# Antibody Fv variants against a YCII-related domain-containing protein

The target was a YCII-related domain-containing protein: MKYLILMQVDPTVLENLTDDQQKSIMDGHAAFMAEIKASGEMLSTHALGDPSQTTTVRARGGKPEVLDGPYAETKEFMGGYYLIDVESKDRAVELARKIPDASIDGLALEVRPVMFSDGEPV

The starting Fv, numbered sequentially along each chain, was: VH: EVQLVQSGAEVKKPGSSVKVSCKASGGTLYYYAVSWVRQAPGQGLEWMGAIVQYADITNYAQKFQGRVTITADESTSTAYMELSSLRSEDTAVYYCARSNLVTNNLKYWGQGTLVTVSS VL: NFMLTQPHSVSESPGKTVTISCTRSSGNIRGYYLQWYQQRPGSAPTTVIYEGSYRPSGVPDRFSGSIDSSSNSASLTISGLKTEDEADYYCQSAGDEIYSKIFGGGTKLTVL

Backbone model:
């Protein structure tokens, strides 16, 4: 079963991290990636650019319209994800608990099932 | 507390190059964006470029593309900006500044390095 | 790329309120990655507002930031003006390239 683990980011939390905390987060992600690569559970992971790098294409009068910035302005935004293939939802949640973000107040992880896939690695 | 300490003031001739250093103490540069920003006398702030060692990314403002080189050395927590083919209009105070990768707030600034280009 | 336009100078008396505008020439102004910096003569800039409206630790609550989508502008508002607020003020947004930055032209605040 495939899940997307979404990293939700509060920019004020990241702005106020100490350098030791920042290093611990980055090292913890590297360790997590190594673990789920070795178990074969990681399909892909991507860190995304900040919302100011976003271009929105939306319908207006039934036609595409191009806008600078995200569709909705929110305090928290999605900073990246892991795409995983695991035995159960309980395993997906267990993995999410190992990600450093799960131990930092103001950061969060959403575990969402994948309903359709195309272009998956072999 | 994180401090960015830059190399001292320099006087250069037109056509030469300058290399300014920016050393972090009480912190690191590796997991952050390090920007170089200059300010000509009586003028505003101008972004020149940035390096992110963690992501192996270096970006330059189009105005400086081909004349500026930004590098960093993780082992010494030091970033460098080299500007070549100097001209009198490059006379400015050059700042390094550090931001996290998410907010892009230039939270920590070096003290500035005056580079004077005169014949 | 776009431009951020600020008034060249503003002035106001101690105890009063001043607002400094920052207008984006193209695209939509957003709170994301919008900063305000204060710079005193001979010193490096310091952040007074980040992400459009947040204050760093140590910045007085008389400093505030806001976004006006209808005029495509950001504003820095300083209430209860003090003589130490006399400085140059710059807005800054993310540029078109990753990690790039665009500064406004700067505003000289005089406290009379």
């Amino acid at each position: 079963m495939k899940y997307l683990i979404l990293m939700q980011v509060d920019p004020t939390v990241l702005e106020n991290l100490t350098d030791d905390q920042q290093k611990s987060i980055m090292d913890g992600h590297a360790a997590f990636m190594a673990e789920i690569k070795a178990s074969g559970e990681m399909l892909s992971t991507h860190a995304l650019g900040d919302p100011s790098q976003t271009t929105t294409v939306r319908a207006r009068g039934g036609k595409p319209e191009v806008l600078d910035g995200p569709y909705a302005e929110t305090k928290e935004f999605m900073g990246g994800y892991y795409l995983i293939d695991v035995e159960s939802k309980d395993r997906a949640v267990e993995l999410a608990r190992k990600i450093p973000d799960a131990s930092i107040d103001g950061l969060a992880l959403e575990v969402r099932p994948v309903m359709f896939s195309d272009g998956e690695p072999v | 507390e994180v401090q960015l300490v830059q190399s001292g003031a320099e006087v250069k001739k037109p056509g030469s190059s300058v290399k300014v250093s920016c050393k972090a103490s009480g912190g690191t540069l590796y997991y952050y964006a390090v920007s170089w920003v200059r300010q000509a006398p009586g003028q505003g702030l101008e972004w020149m470029g940035a390096i992110v060692q963690y992501a192996d990314i270096t970006n330059y403002a189009q105005k400086f593309q081909g004349r500026v080189t930004i590098t960093a050395d993780e082992s010494t927590s030091t970033a460098y900006m080299e500007l070549s083919s100097l001209r009198s209009e490059d006379t400015a105070v050059y700042y390094c500044a550090r931001s996290n990768l998410v907010t892009n707030n230039l939270k920590y600034w070096g003290q500035g390095t005056l580079v004077t280009v005169s014949s | 790329n776009f431009m951020l336009t600020q008034p060249h100078s503003v002035s106001e008396s101690p105890g009063k309120t001043v607002t400094i505008s920052c207008t984006r020439s193209s695209g939509n102004i957003r709170g994301y990655y919008l900063q305000w910096y204060q710079q005193r003569p001979g010193s490096a800039p310091t952040t007074v507002i980040y992400e459009g409206s947040y204050r760093p630790s140590g910045v007085p609550d008389r400093f505030s930031g806001s976004i006006d989508s209808s005029s495509n502008s950001a504003s820095l508002t300083i209430s209860g003006l003090k003589t130490e607020d006399e400085a140059d003020y710059y807005c800054q947004s993310a540029g078109d390239e990753i990690y790039s930055k665009i500064f406004g032209g700067g505003t000289k605040l005089t406290v009379l």

All structures and effects on binding were computed, and none was tested by experiment.

## Heavy K107E

Heavy K107, in CDR-H3, donated a hydrogen bond to the backbone of target E15. With K107E in place, the Fv was predicted to bind more loosely. The bond disappeared and the new carboxylate lay near that of target E15, so repulsion probably compounded the loss. The starting design remained the template.

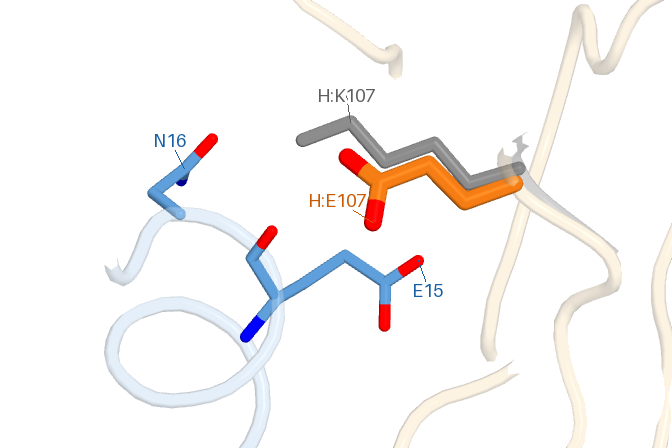
Heavy K107E is shown with the old side chain in gray, the new one in orange, and target E15 and N16 in blue. These views use one predicted model apiece and draw its polar contacts as dashes; only those that persist from model to model count as bonds in the text.

## Heavy Y54R

Heavy Y54, in CDR-H2, rested against target M26. Predicted binding after Y54R remained comparable. Arginine kept that contact and added a salt bridge to target D27, whose benefit may have been offset by the cost of desolvating the charges. The substitution was not retained.

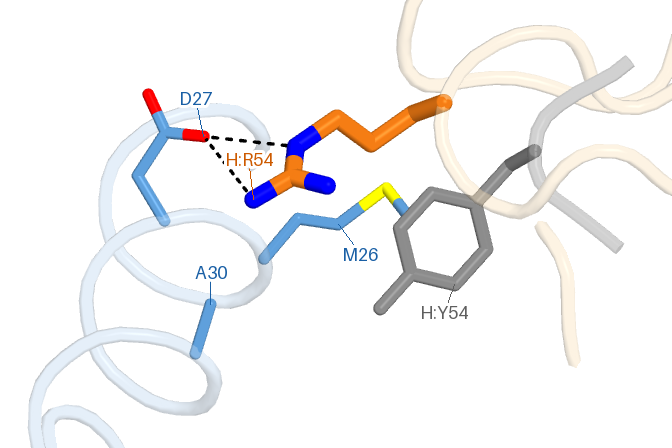
Heavy Y54R is shown with target M26, D27 and A30.

## Heavy Y31D/Y54F/R98Y

Heavy Y31 lay against target K23 and M26 and hydrogen-bonded to D27. Heavy Y54 touched target M26, and heavy R98 formed a salt bridge with target D19. Introducing Y31D/Y54F/R98Y brought a decline in computed binding, and the template stood.

Phenylalanine preserved the methionine contact, but aspartate engaged only target Q22, and heavy Y98 found no lasting partner. Losing the ring at heavy 31 or the salt bridge could each have contributed.

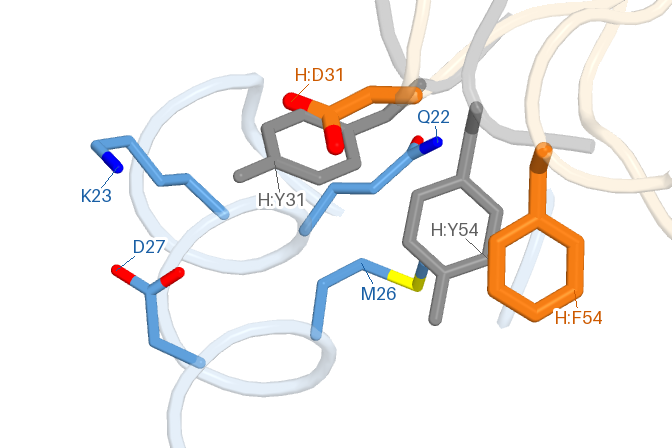
Heavy Y31D/Y54F is shown with target Q22, K23, M26 and D27.

## Light R30L

Light R30, in CDR-L1, paired with target E73 and hydrogen-bonded to the backbone of target D68. There was reason to expect that R30L made binding stronger, and this variant became the template.

Leucine settled against target S52 and G69, while light Y33 took over from light Y32 against target P70. The gain may have reflected this local repacking more than any need for leucine itself.

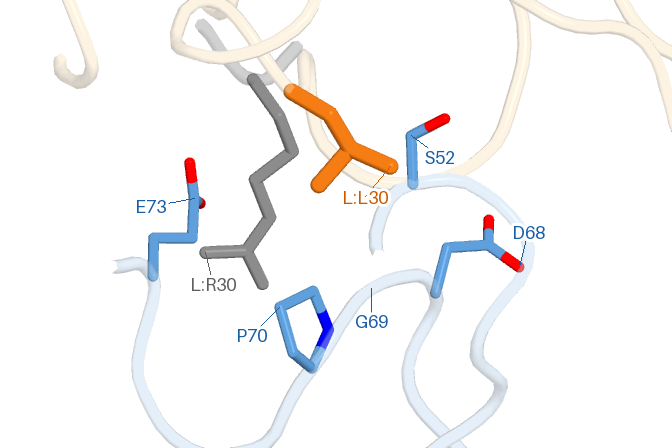
Light R30L is shown with target S52, D68, G69, P70 and E73.

## Heavy L101G and light Y33K/E97D

Heavy L101 touched target M26. Light Y33 covered target P51, S52 and P70 and bonded to the T74 backbone, while the main chain of light E97 bonded to target Q53. Heavy L101G with light Y33K/E97D rendered the Fv neither more nor less potent in predicted binding.

Glycine only grazed target L14 and E15, lysine had no stable contact, and aspartate kept the main-chain bond. New bonds from heavy N100 to the target backbone at E15 and L17 may have compensated. The template was unchanged.

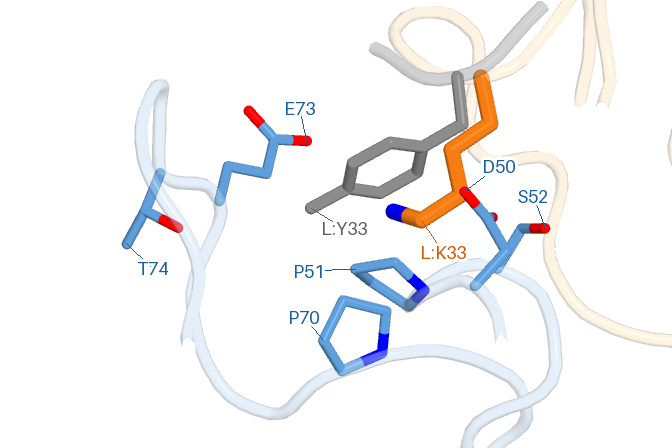
Light Y33K is shown with target P51, S52, P70 and T74.

## Heavy Y31A/R98Q and light Y50F

Heavy Y31 engaged the target helix from Q22 to D27, heavy R98 paired with target D19, and the framework residue light Y50 leaned on target E15. Once heavy Y31A/R98Q and light Y50F were introduced, the Fv was predicted to bind far more loosely, and the variant was set aside. The complex could not be modeled reliably, so no new contacts were available to explain the decline.

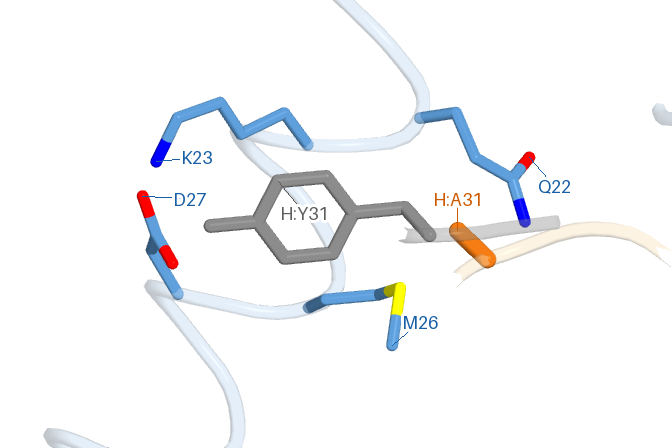
Heavy Y31A is shown with target Q22, K23, M26 and D27.

## Heavy L101M

Heavy L101, in CDR-H3, sat against target M26. Modeled binding after L101M remained comparable, and the template kept leucine. Methionine made the same contact, as might be expected of an exchange between nonpolar side chains of similar size.

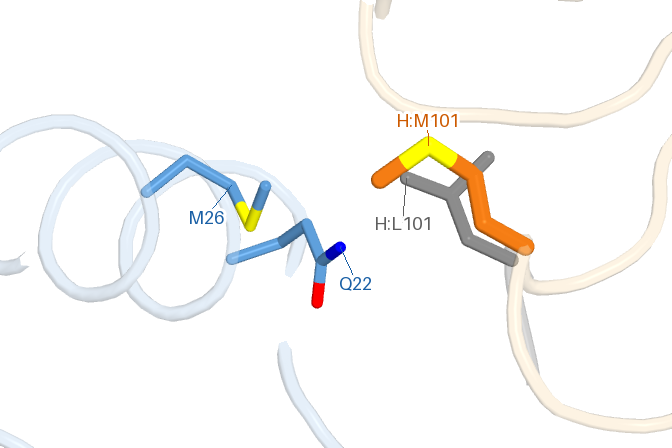
Heavy L101M is shown with target Q22 and M26.

## Heavy R98L

Heavy R98 formed its salt bridge with target D19 from the base of CDR-H3. Introducing R98L alone produced a large decline in predicted binding, so arginine stayed.

Leucine made no persistent contact, and the backbone of heavy T28 also lost its bond to target D19. Arginine probably both balanced the aspartate's charge and positioned it for other partners, consistent with the declines in the variants carrying tyrosine or glutamine here.

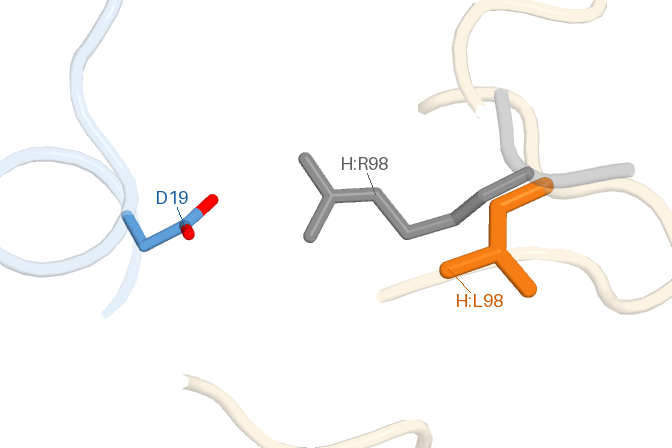
Heavy R98L is shown with target D19.

## Heavy Y31D/A33L/K107R

Heavy Y31 contacted target Q22, K23, M26 and D27, heavy A33 had no regular partner, and heavy K107 bonded to the target E15 backbone. There was reason to expect that Y31D/A33L/K107R made binding weaker, and it was not carried forward.

Arginine preserved the backbone bond and leucine stayed off the target, but aspartate merely brushed target Q22 and M26. Loss of the tyrosine was the likeliest cause, although the other substitutions could not be excluded.

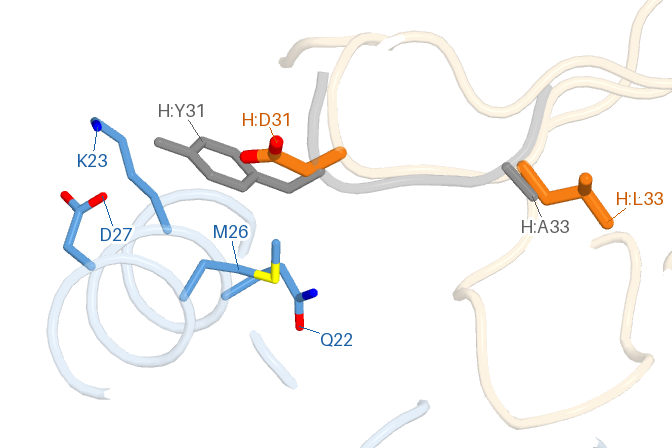
Heavy Y31D/A33L is shown with target Q22, K23, M26 and D27.

## Heavy V102R/T103A and light Y50G

Heavy V102 nestled against target L14 and F77. Heavy T103 touched target P11 and bonded to E15, which light Y50 also contacted. Heavy V102R/T103A with light Y50G rendered the Fv less potent in computed binding, leaving the template in place.

Arginine reached target V9 and L14 and paired with target D101, but no longer touched F77. Alanine and glycine gave up nearly all contact, and light E51 came close to the similarly charged target E15. The new salt bridge apparently could not repay these combined costs.

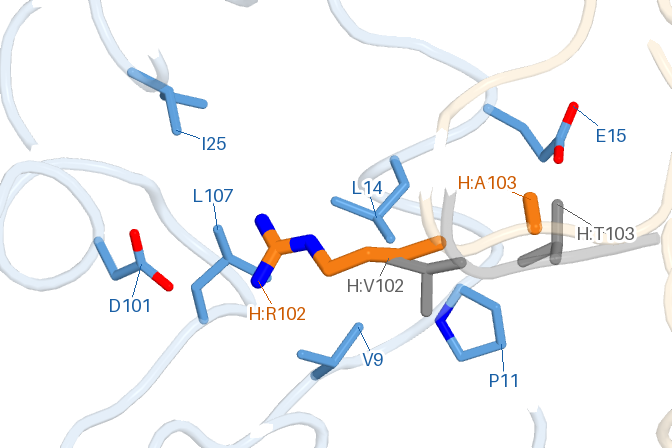
Heavy V102R/T103A is shown with target V9, P11, L14, E15 and D101.

## Heavy A55Y

Heavy A55, in CDR-H2, made no sustained contact with the target. With A55Y in place, the Fv was predicted to bind more tightly, and this variant became the template. The ring lightly touched target M26 and A47. It may have covered additional nonpolar surface, though such faint contacts explained the gain only in part.

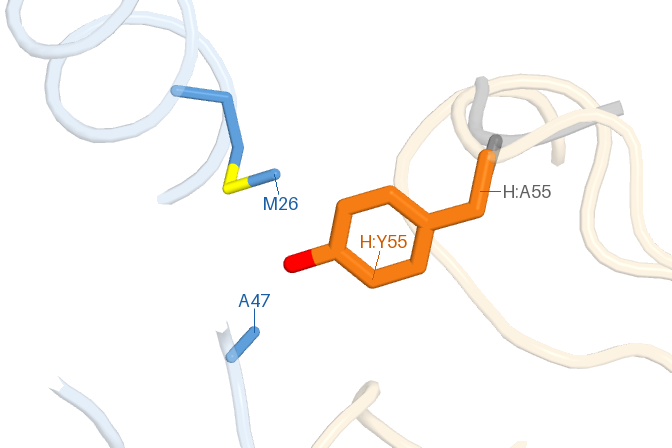
Heavy A55Y is shown with target M26 and A47.

## Heavy K107R and light Y50L/G95N

Heavy K107 and light Y50 both engaged target E15, and the backbone of light G95 bonded to target Q53. Predicted binding after heavy K107R with light Y50L/G95N deteriorated, so none was retained. The new residues kept the same interactions, and the contacts therefore did not account for the decline.

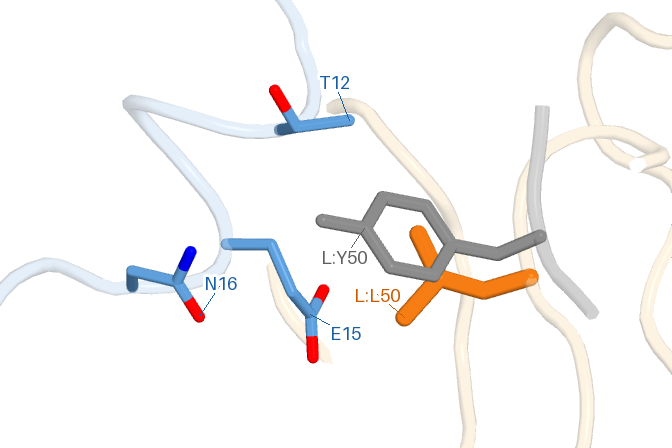
Light Y50L is shown with target T12, E15 and N16.

## Heavy T103L

Heavy T103 touched target P11 and hydrogen-bonded to target E15. Introducing T103L gave no appreciable shift in computed binding, and the template was unchanged.

Leucine spread across target P11, L14, E15 and F77, but the glutamate lost its bonds to the threonine and to heavy N100. Broader nonpolar contact seemed roughly to balance the polar losses.

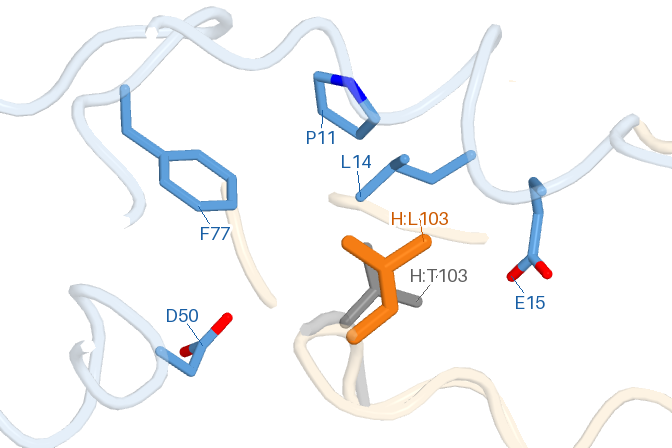
Heavy T103L is shown with target P11, L14, E15 and F77.

## Heavy T103L and light G27N/L30R

Heavy T103 contacted target P11 and E15, light G27 skimmed target D68, and light L30 lay against target S52 and G69. There was reason to expect that heavy T103L with light G27N/L30R made binding stronger, and the variant became the template.

Heavy L103 again covered the nonpolar patch, and light N27 grazed target V66 and D68. The restored light R30, instead of pairing with target E73, lay along target L67 and shared a main-chain hydrogen bond with D68, despite the nearby positive charge of target R58. Since T103L alone had been neutral and leucine had earlier outperformed arginine, the gain probably arose from G27N or from the combination, perhaps through a reseating of CDR-L1.

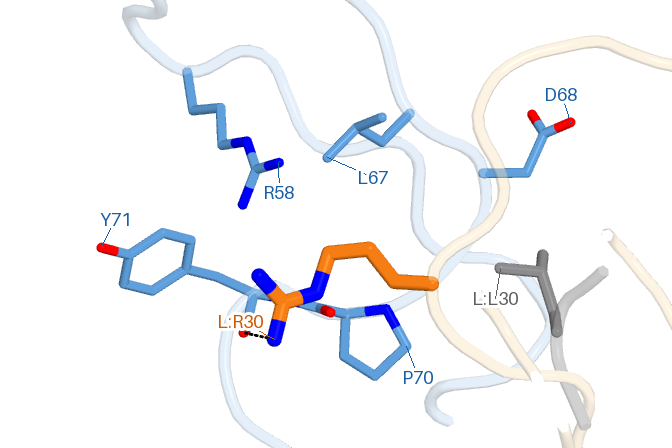
Light L30R is shown with target R58, L67, D68, P70 and Y71, with the previous binder superimposed on the new pose.

## Light S26I

Light S26 made only glancing contact with target D68. S26I rendered the Fv neither more nor less potent in modeled binding and was not retained. Isoleucine touched the aspartate just as faintly, suggesting that this position was too peripheral for added bulk to matter.

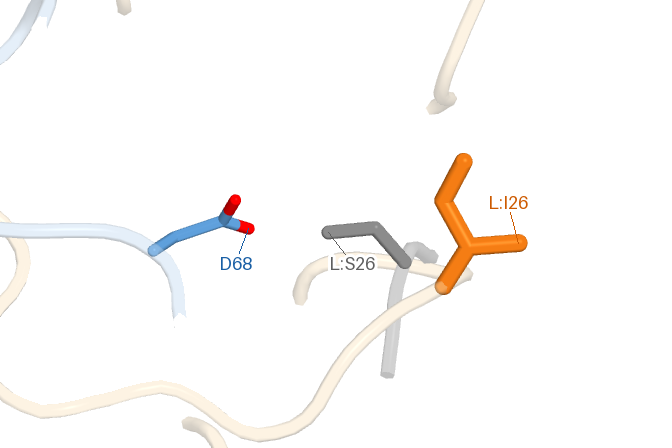
Light S26I is shown with target D68.

## The final design and the target's preferences

The best design differed from the start by heavy A55Y/T103L and light G27N. It had a confidently modeled interface and was predicted to bind far more strongly.

Its sequence was: VH: EVQLVQSGAEVKKPGSSVKVSCKASGGTLYYYAVSWVRQAPGQGLEWMGAIVQYYDITNYAQKFQGRVTITADESTSTAYMELSSLRSEDTAVYYCARSNLVLNNLKYWGQGTLVTVSS VL: NFMLTQPHSVSESPGKTVTISCTRSSNNIRGYYLQWYQQRPGSAPTTVIYEGSYRPSGVPDRFSGSIDSSSNSASLTISGLKTEDEADYYCQSAGDEIYSKIFGGGTKLTVL

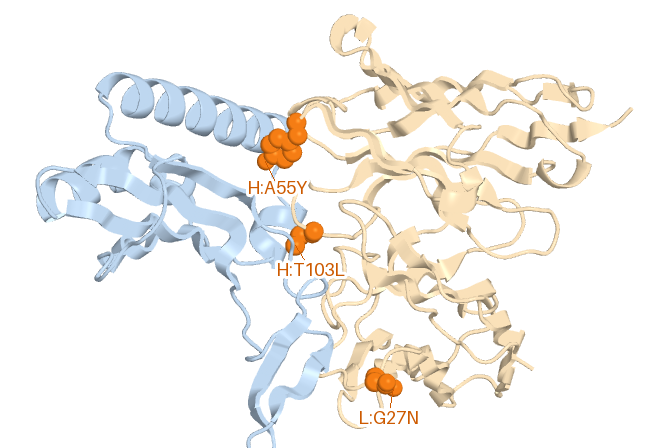
The final complex is shown with the target in pale blue, the binder in pale orange, and side chains that differ from the start as orange spheres.

The predictions most clearly favored arginine at heavy 98, opposite target D19. They also favored hydrogen-bond donors around target E15, notably lysine at heavy 107. Along the target helix bearing M26, they preferred tyrosine at heavy 55 and probably at heavy 31, whereas heavy 54 and 101 tolerated change.

Nonpolar side chains at heavy 102 and 103 suited the target patch of P11, L14 and F77, although leucine at 103 brought no gain alone. Light Y50 appeared worth keeping, but was replaced only in combinations. The preference at light 30 seemed to depend on context, with the best design combining arginine there, asparagine at light 27 and main-chain bonds to target D68.

The predictions argued against removing the charge at heavy 98, placing an acid beside target E15 and, less certainly, shrinking heavy Y31. An added salt bridge was not in itself enough to improve predicted binding.